# Mutating a minibinder against a DUF4265 protein

The target is a DUF4265 domain-containing protein from Archangium.

Target sequence: MPDEYVKVLFKLEREDEDYPPVDYERLWARPLEDGLFELDNIPFFVRGISVGDVVAARPGEGEVVFSELVRESGNSTLRVIVFDETHVEKVRRQFQELGCSTELNVSKMLGVDVPPQVDLQAVRTWLMEMQSAGALEFEDACLRHEGLD

Starting minibinder: MRRRRLSPEALAAVIEAGRRFRRRLKELGLIEELARFPAAYFIFDEEGRPVGIERALPRSVREALRRAAR

Structure prediction before any mutation:
């Protein structure tokens, strides 16, 4: 484990009786200065949070606990379910070609990081085509890019 | 917390996409599949219920290891 990273704990709000399936999500973060942390994982369940965000967090036992968003990175976060797990790597490669990175949660669920220089509308247009073809479902977990109004 | 302003139509679309996503997760049995996922990603209580999730590595460290392996 890298000694310069810590985990930031996020308490999850239930969206229905069985989702998200856990109470907390912990994301690795780089400490910046007292009480501030730069996030370095793609959230699987937390909403309104993206890679590179700077958050305030308070000490708890063995970890720090999220208190507020301090500075937006400009990255957006999407989540994707690829219906056929044998297509997951092809979908991940396409995201990479578009300038995104991904983290795999289970056999079919991807967290997707969309950096600010990537054309989010082009990414979403491709996802809508794949959705329409019956290949995947997606959601917008954190929208930071302009032009989505 | 600071947020981007969305039109009512855009916000409604985001909310609806989230509902479809949750419905498809349930339809595909992925909640049950999460219970079979390796324990390294889940934190369990004394009753064996999953209460948290985490990652083994920061994203930047994982990417650095991948580049070094080339």

All structures and outcomes here are computed predictions rather than measurements, so real binding may differ.

## Trial 1: I43V

What happens when I43, in the binder's first strand, shrinks to valine? The mutation is predicted to be neutral. Isoleucine only grazes target R26, while valine rests against target Y24. Both are branched residues suited to strands, which may make them interchangeable here. The starting design remains the current lead.

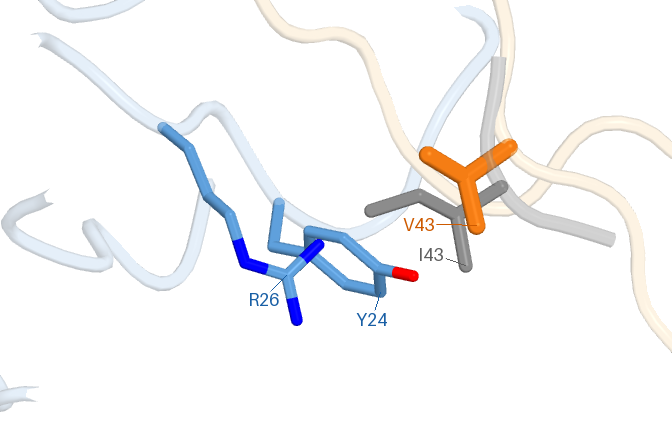
I43V is shown with the old side chain in gray, the new one in orange, and target Y24 and R26 in blue. Each close-up shows one of several predicted models, with close polar atoms joined by dashes; the description keeps to bonds found in a majority of the models.

## Trial 2: R22E

Does reversing a charge in the binder's first helix, with R22E, matter? The prediction is essentially unchanged, and the lead stays. Arginine lies against target E15 and Y19 and forms salt bridges with E15 and D16, whereas glutamate keeps no lasting contact. Relief of repulsion from nearby target R47 may offset the lost bridges.

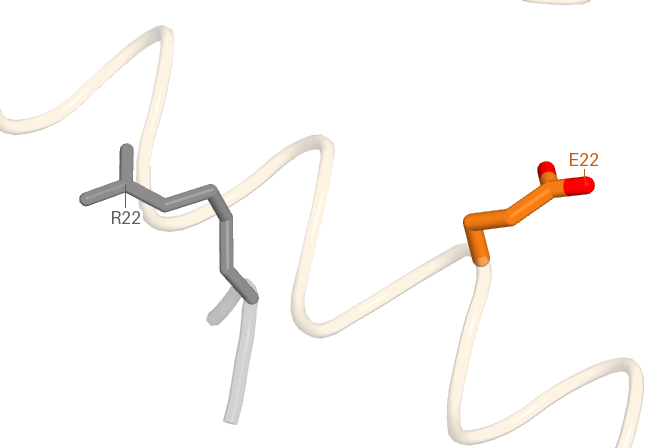
R22E is shown with the old binder overlaid on the new pose and no target residue close enough to draw.

## Trial 3: F37E and R55N

How does the binder respond to two loop mutations, F37E and R55N? The pair is predicted to be deleterious and is dropped. In the lead, F37 touches target V106, while R55 bridges to target E25 and E103 and leans on N41 and F44. The mutant cannot be placed reliably on the target, so its contacts are unknown, and neither mutation can be blamed alone.

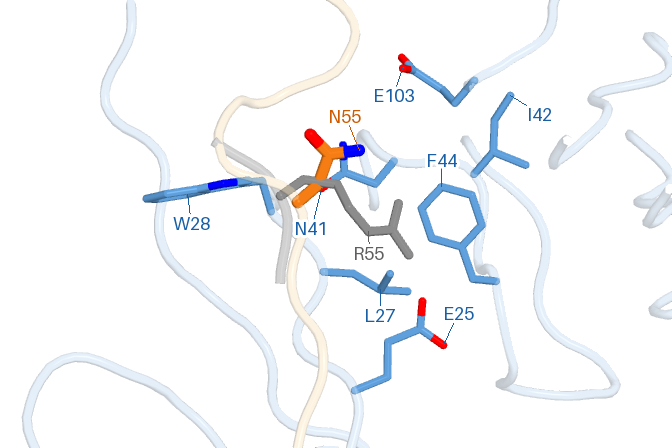
R55N appears with target E25, L27, W28, N41, I42, F44 and E103.

## Trial 4: P58M and R66L

What about P58M in a binder loop, with R66L in the third helix? Together they are predicted to be neutral and are not kept. Methionine meets the same target residues as proline, Y5, W28 and D40, suggesting that this partly aromatic patch accepts either nonpolar side chain. Binder position 66 gives up only a glancing contact with target Q96.

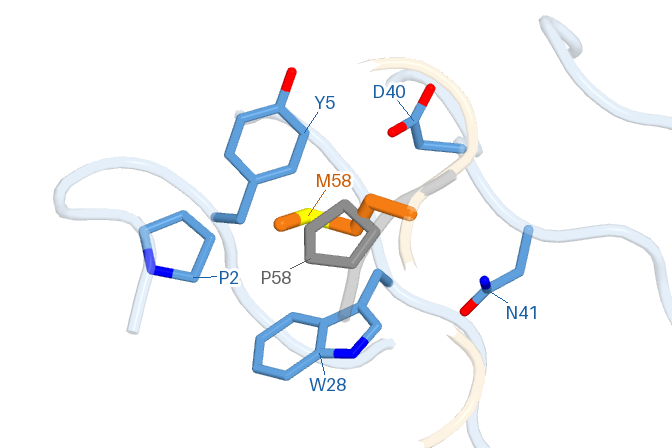
P58M is drawn beside target P2, Y5, W28, D40 and N41.

## Trial 5: L6M and L28E

What follows from L6M near the binder's N terminus and L28E in its first helix? Neither gain nor loss is predicted, so the lead stands. Binder position 28 trades packing against target F83 for a salt bridge with target K108, plausibly an even exchange. M6 only brushes the target's C-terminal tail, where leucine has no stable contact.

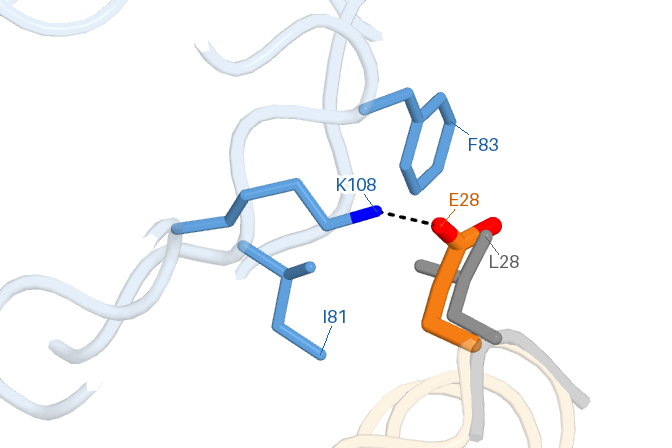
L28E is shown with target I81, F83 and K108.

## Trial 6: R55E

What if binder R55 alone becomes glutamate? This is predicted to be neutral and is not carried forward. Arginine's bridges to target E25 and E103 vanish along with its other contacts, as might be expected for an acid facing acids. The binder also shifts, bringing its L34 against target F45 and M109, which may compensate.

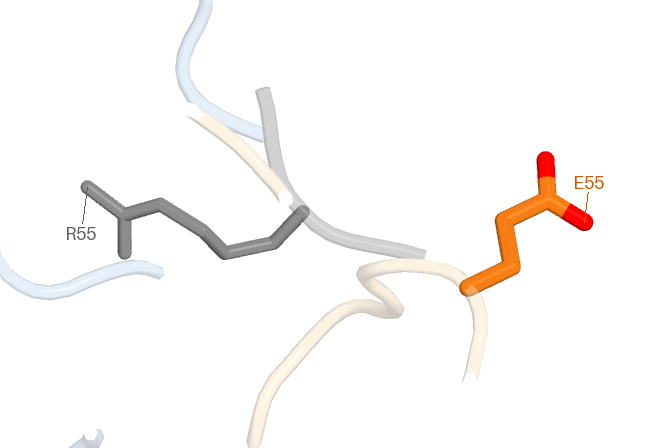
R55E is shown with the old binder superimposed on the new pose and no target residue within drawing range.

## Trial 7: R55V

How does a small nonpolar residue, R55V, fare at the same site? Again the prediction is neutral, leaving the lead in place. Valine loses the salt bridges but retains contact with target F44 and a backbone hydrogen bond to target W28. Despite its many contacts, the arginine appears dispensable.

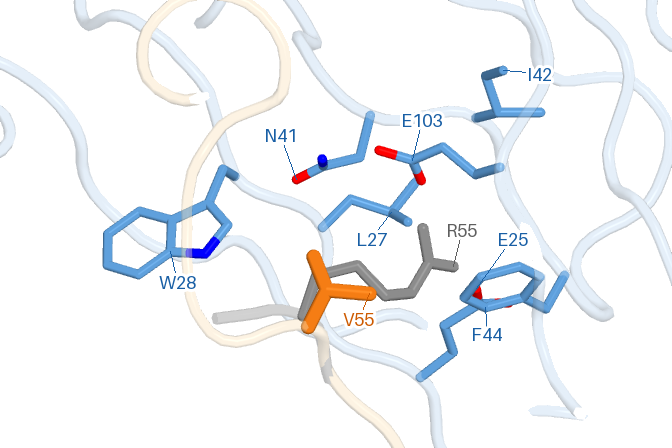
R55V sits among target E25, L27, W28, N41, I42, F44 and E103.

## Trial 8: K26R and R59K

Does exchanging basic residues, K26R in the binder's first helix and R59K in its third, change anything? The result is a predicted gain, and this design becomes the current lead.

Binder R26 keeps lysine's salt bridges to target D16 and D18. Binder K59 keeps the hydrogen bonds to target D40 and S101 and the packing on I42 and V51, but rests against D113 instead of bridging to it. Elsewhere, binder L34 gains contact with target F45. These modest differences do not clearly explain the gain.

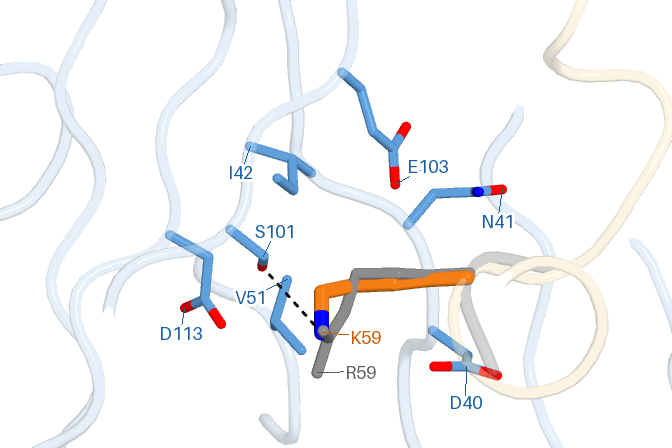
R59K appears with target D40, N41, I42, V51, S101, E103 and D113.

## Trial 9: L6K and G18V

What comes of L6K in the binder's opening loop and G18V in its first helix? A loss is predicted, and both are discarded. Lysine loses leucine's faint contact with target L143 and L148. Valine reaches target R47, where glycine only skims E139, and binder V14 leaves target D140. Added bulk may displace the helix, though the two mutations are not separated.

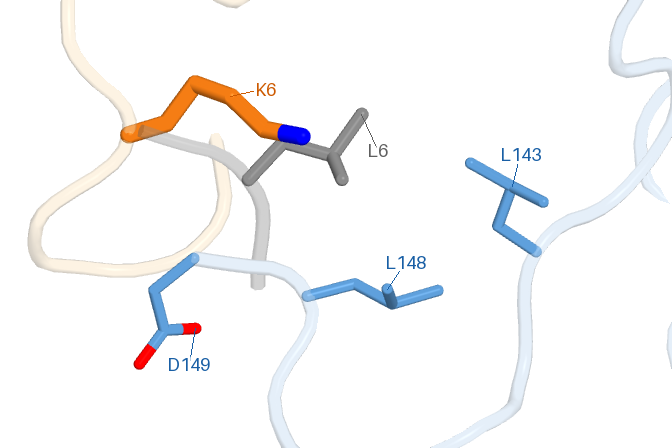
L6K is drawn with target L143, L148 and D149.

## Trial 10: R26N

What happens if binder R26 becomes an uncharged asparagine? The mutation is predicted to be deleterious, so arginine stays. Its salt bridges to target D16 and D18 disappear, and the shorter side chain finds no lasting partner. Since lysine also makes these bridges, this acidic target loop seems to favor a long, positive residue.

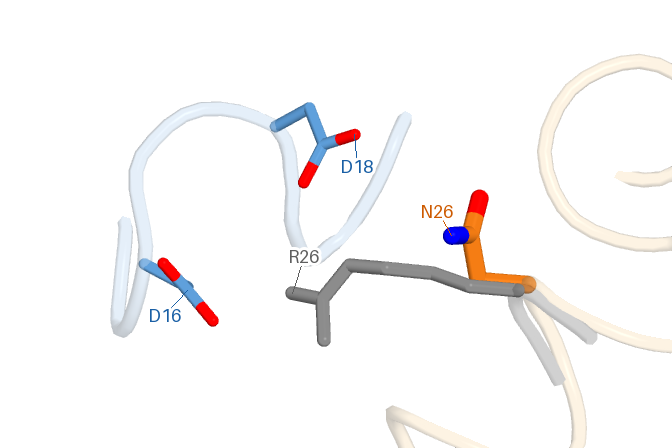
R26N is shown near target D16 and D18.

## Trial 11: R2G and R55M

How do the binder loop mutations R2G and R55M fare together? They bring a predicted loss and are set aside. Methionine keeps contact with target N41 and F44 and adds W28 and E103, but loses the bridge to E25. Binder position 2 has no persistent contact either way. Because R55V loses that bridge without penalty in the earlier lead, the contacts leave the cause unclear.

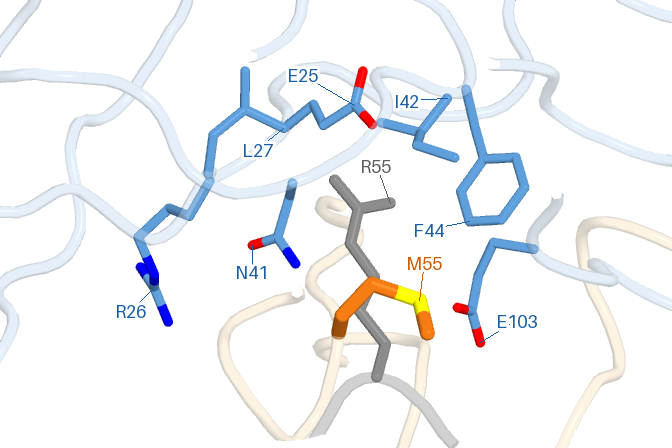
R55M appears with target E25, R26, L27, N41, I42, F44 and E103.

## Trial 12: L6Q and A40V

What is the effect of L6Q and A40V, also in binder loops? The combination is predicted to be deleterious, and the lead is unchanged. Glutamine, like leucine, only skims the target near L143. Valine presses on target F44, where alanine lightly touches F44, L104 and N105. Crowding is possible, but the contacts offer no clear explanation.

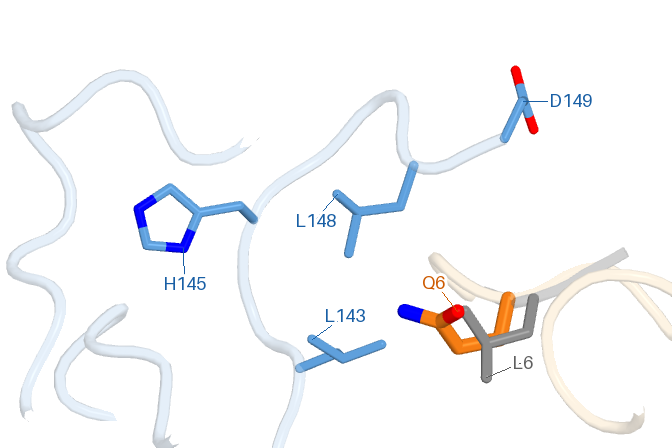
L6Q is drawn beside target L143, H145, L148 and D149.

## Trial 13: L28W

Does a large ring in the binder's first helix, L28W, make a difference? It is predicted to be neutral, so leucine is retained. Both side chains lie against target F83, and tryptophan finds no additional partner, suggesting that extra bulk has little to offer here.

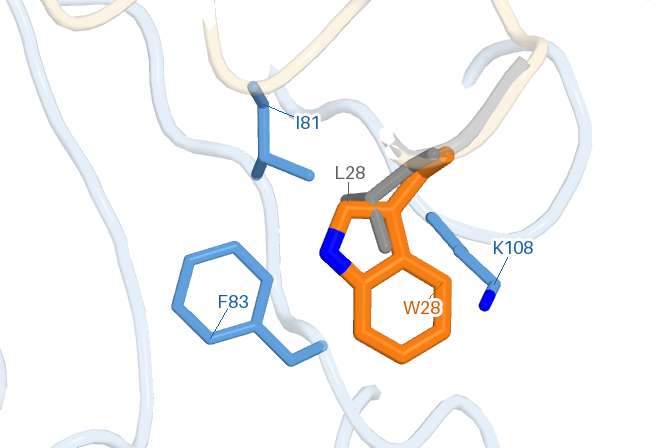
Binder L28W is shown with target I81, F83 and K108.

## Trial 14: G52P

What does G52P do in the binder's second strand? It is predicted to be beneficial and joins the current lead. Neither glycine nor proline holds a contact with the target here, but binder E33, F37 and F42 gain contacts with target V106, N105 and L104, respectively. Proline restricts the backbone and may favor a shape that fits this stretch of the target.

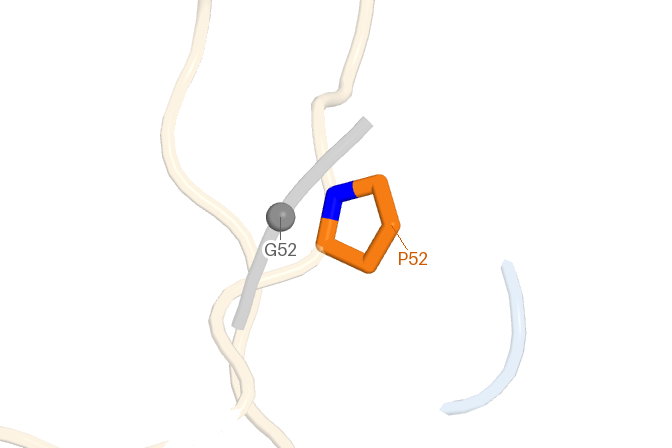
G52P is shown with no target residue near enough to draw.

## Trial 15: M1H and L34M

What about M1H at the binder's N terminus and L34M in its second helix? A large gain is predicted, and both are carried forward. M34 keeps leucine's contacts with target F45, V106 and M109 and adds N105, while binder position 1 stays unengaged. Nearby, binder F37 and Y41 settle against target V22 and V106, though some other contacts lapse. Flexible methionine may fit this largely hydrophobic patch better, but it is not tested alone.

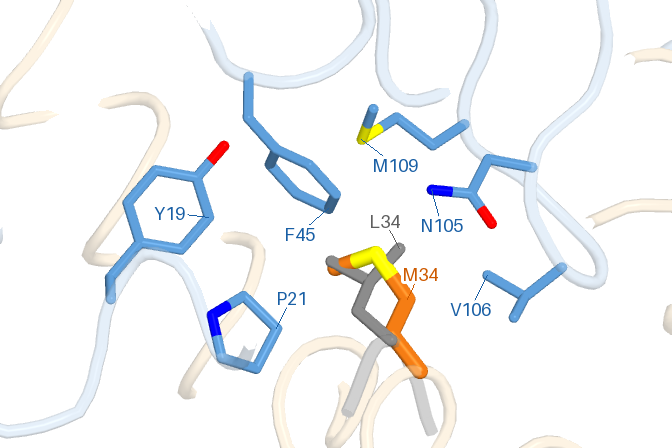
L34M sits among target Y19, P21, F45, N105, V106 and M109.

## Trial 16: A10K and A35L

What happens when two alanines in the binder's helices grow, through A10K and A35L? No clear change is predicted, and neither is kept. Lysine loses a faint contact with target L148 and D149. Leucine meets target P21 more fully than alanine does, but binder I31 loses its own contact with P21, so the packing may simply be redistributed.

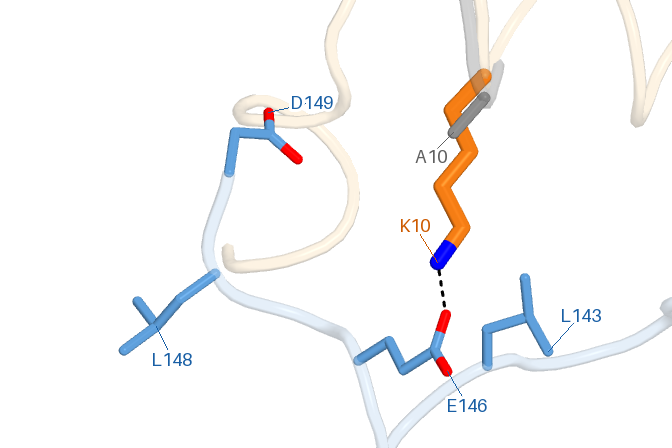
A10K appears with target L143, E146, L148 and D149.

## Trial 17: F21R and K59R

How does the binder take F21R in its first helix, together with the reversion K59R? The pair is predicted to be strongly deleterious and is rejected. F21 nestles among target R79, V80, I81, M109, E137, F138 and E139, whereas R21 reaches only E139, forming a salt bridge. Binder R59 preserves most of lysine's contacts. Losing the aromatic anchor is therefore the likelier cause, although no trial isolates it.

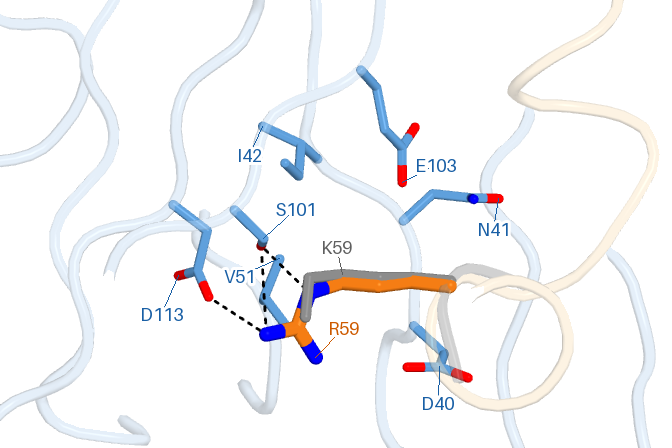
K59R is drawn with target D40, N41, I42, V51, S101, E103 and D113.

## The resulting design

The best design comes from trial 15 and carries M1H, K26R, L34M, G52P and R59K. It shows a large predicted gain over the start, with a confidently modelled interface.

Final sequence: HRRRRLSPEALAAVIEAGRRFRRRLRELGLIEEMARFPAAYFIFDEEGRPVPIERALPKSVREALRRAAR

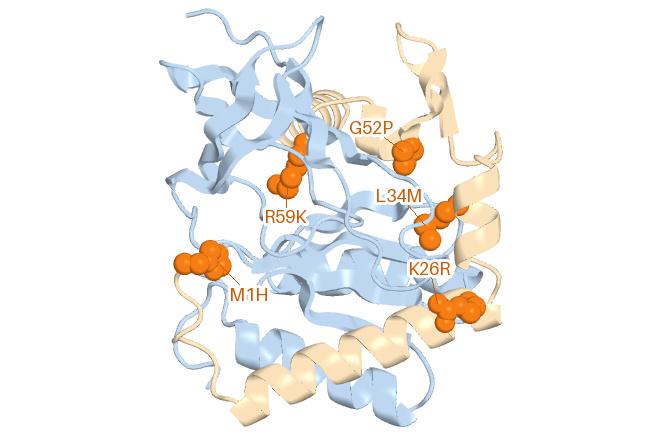
The final complex shows the target in pale blue, the binder in pale orange and the mutated side chains as orange spheres.

## What this target wants

The predictions favor nonpolar anchors flanked by positive charge. An aromatic residue at binder position 21 covers the surface around target I81 and M109, and methionine at 34 fits against target F45 and V106, though both preferences rest on paired mutations. Long basic side chains suit binder position 26, facing target D16 and D18, and position 59, beside target D40 and D113. Proline is favored at binder position 52, probably for its backbone shape.

Binder positions 22, 28, 43 and 55 tolerate the single mutations tried, so a wealth of contacts need not make a residue essential. The predictions argue against a short, uncharged residue at binder position 26 and, less directly, against charge at 21 or 37, polar residues at 6, and added bulk at 18 or 40.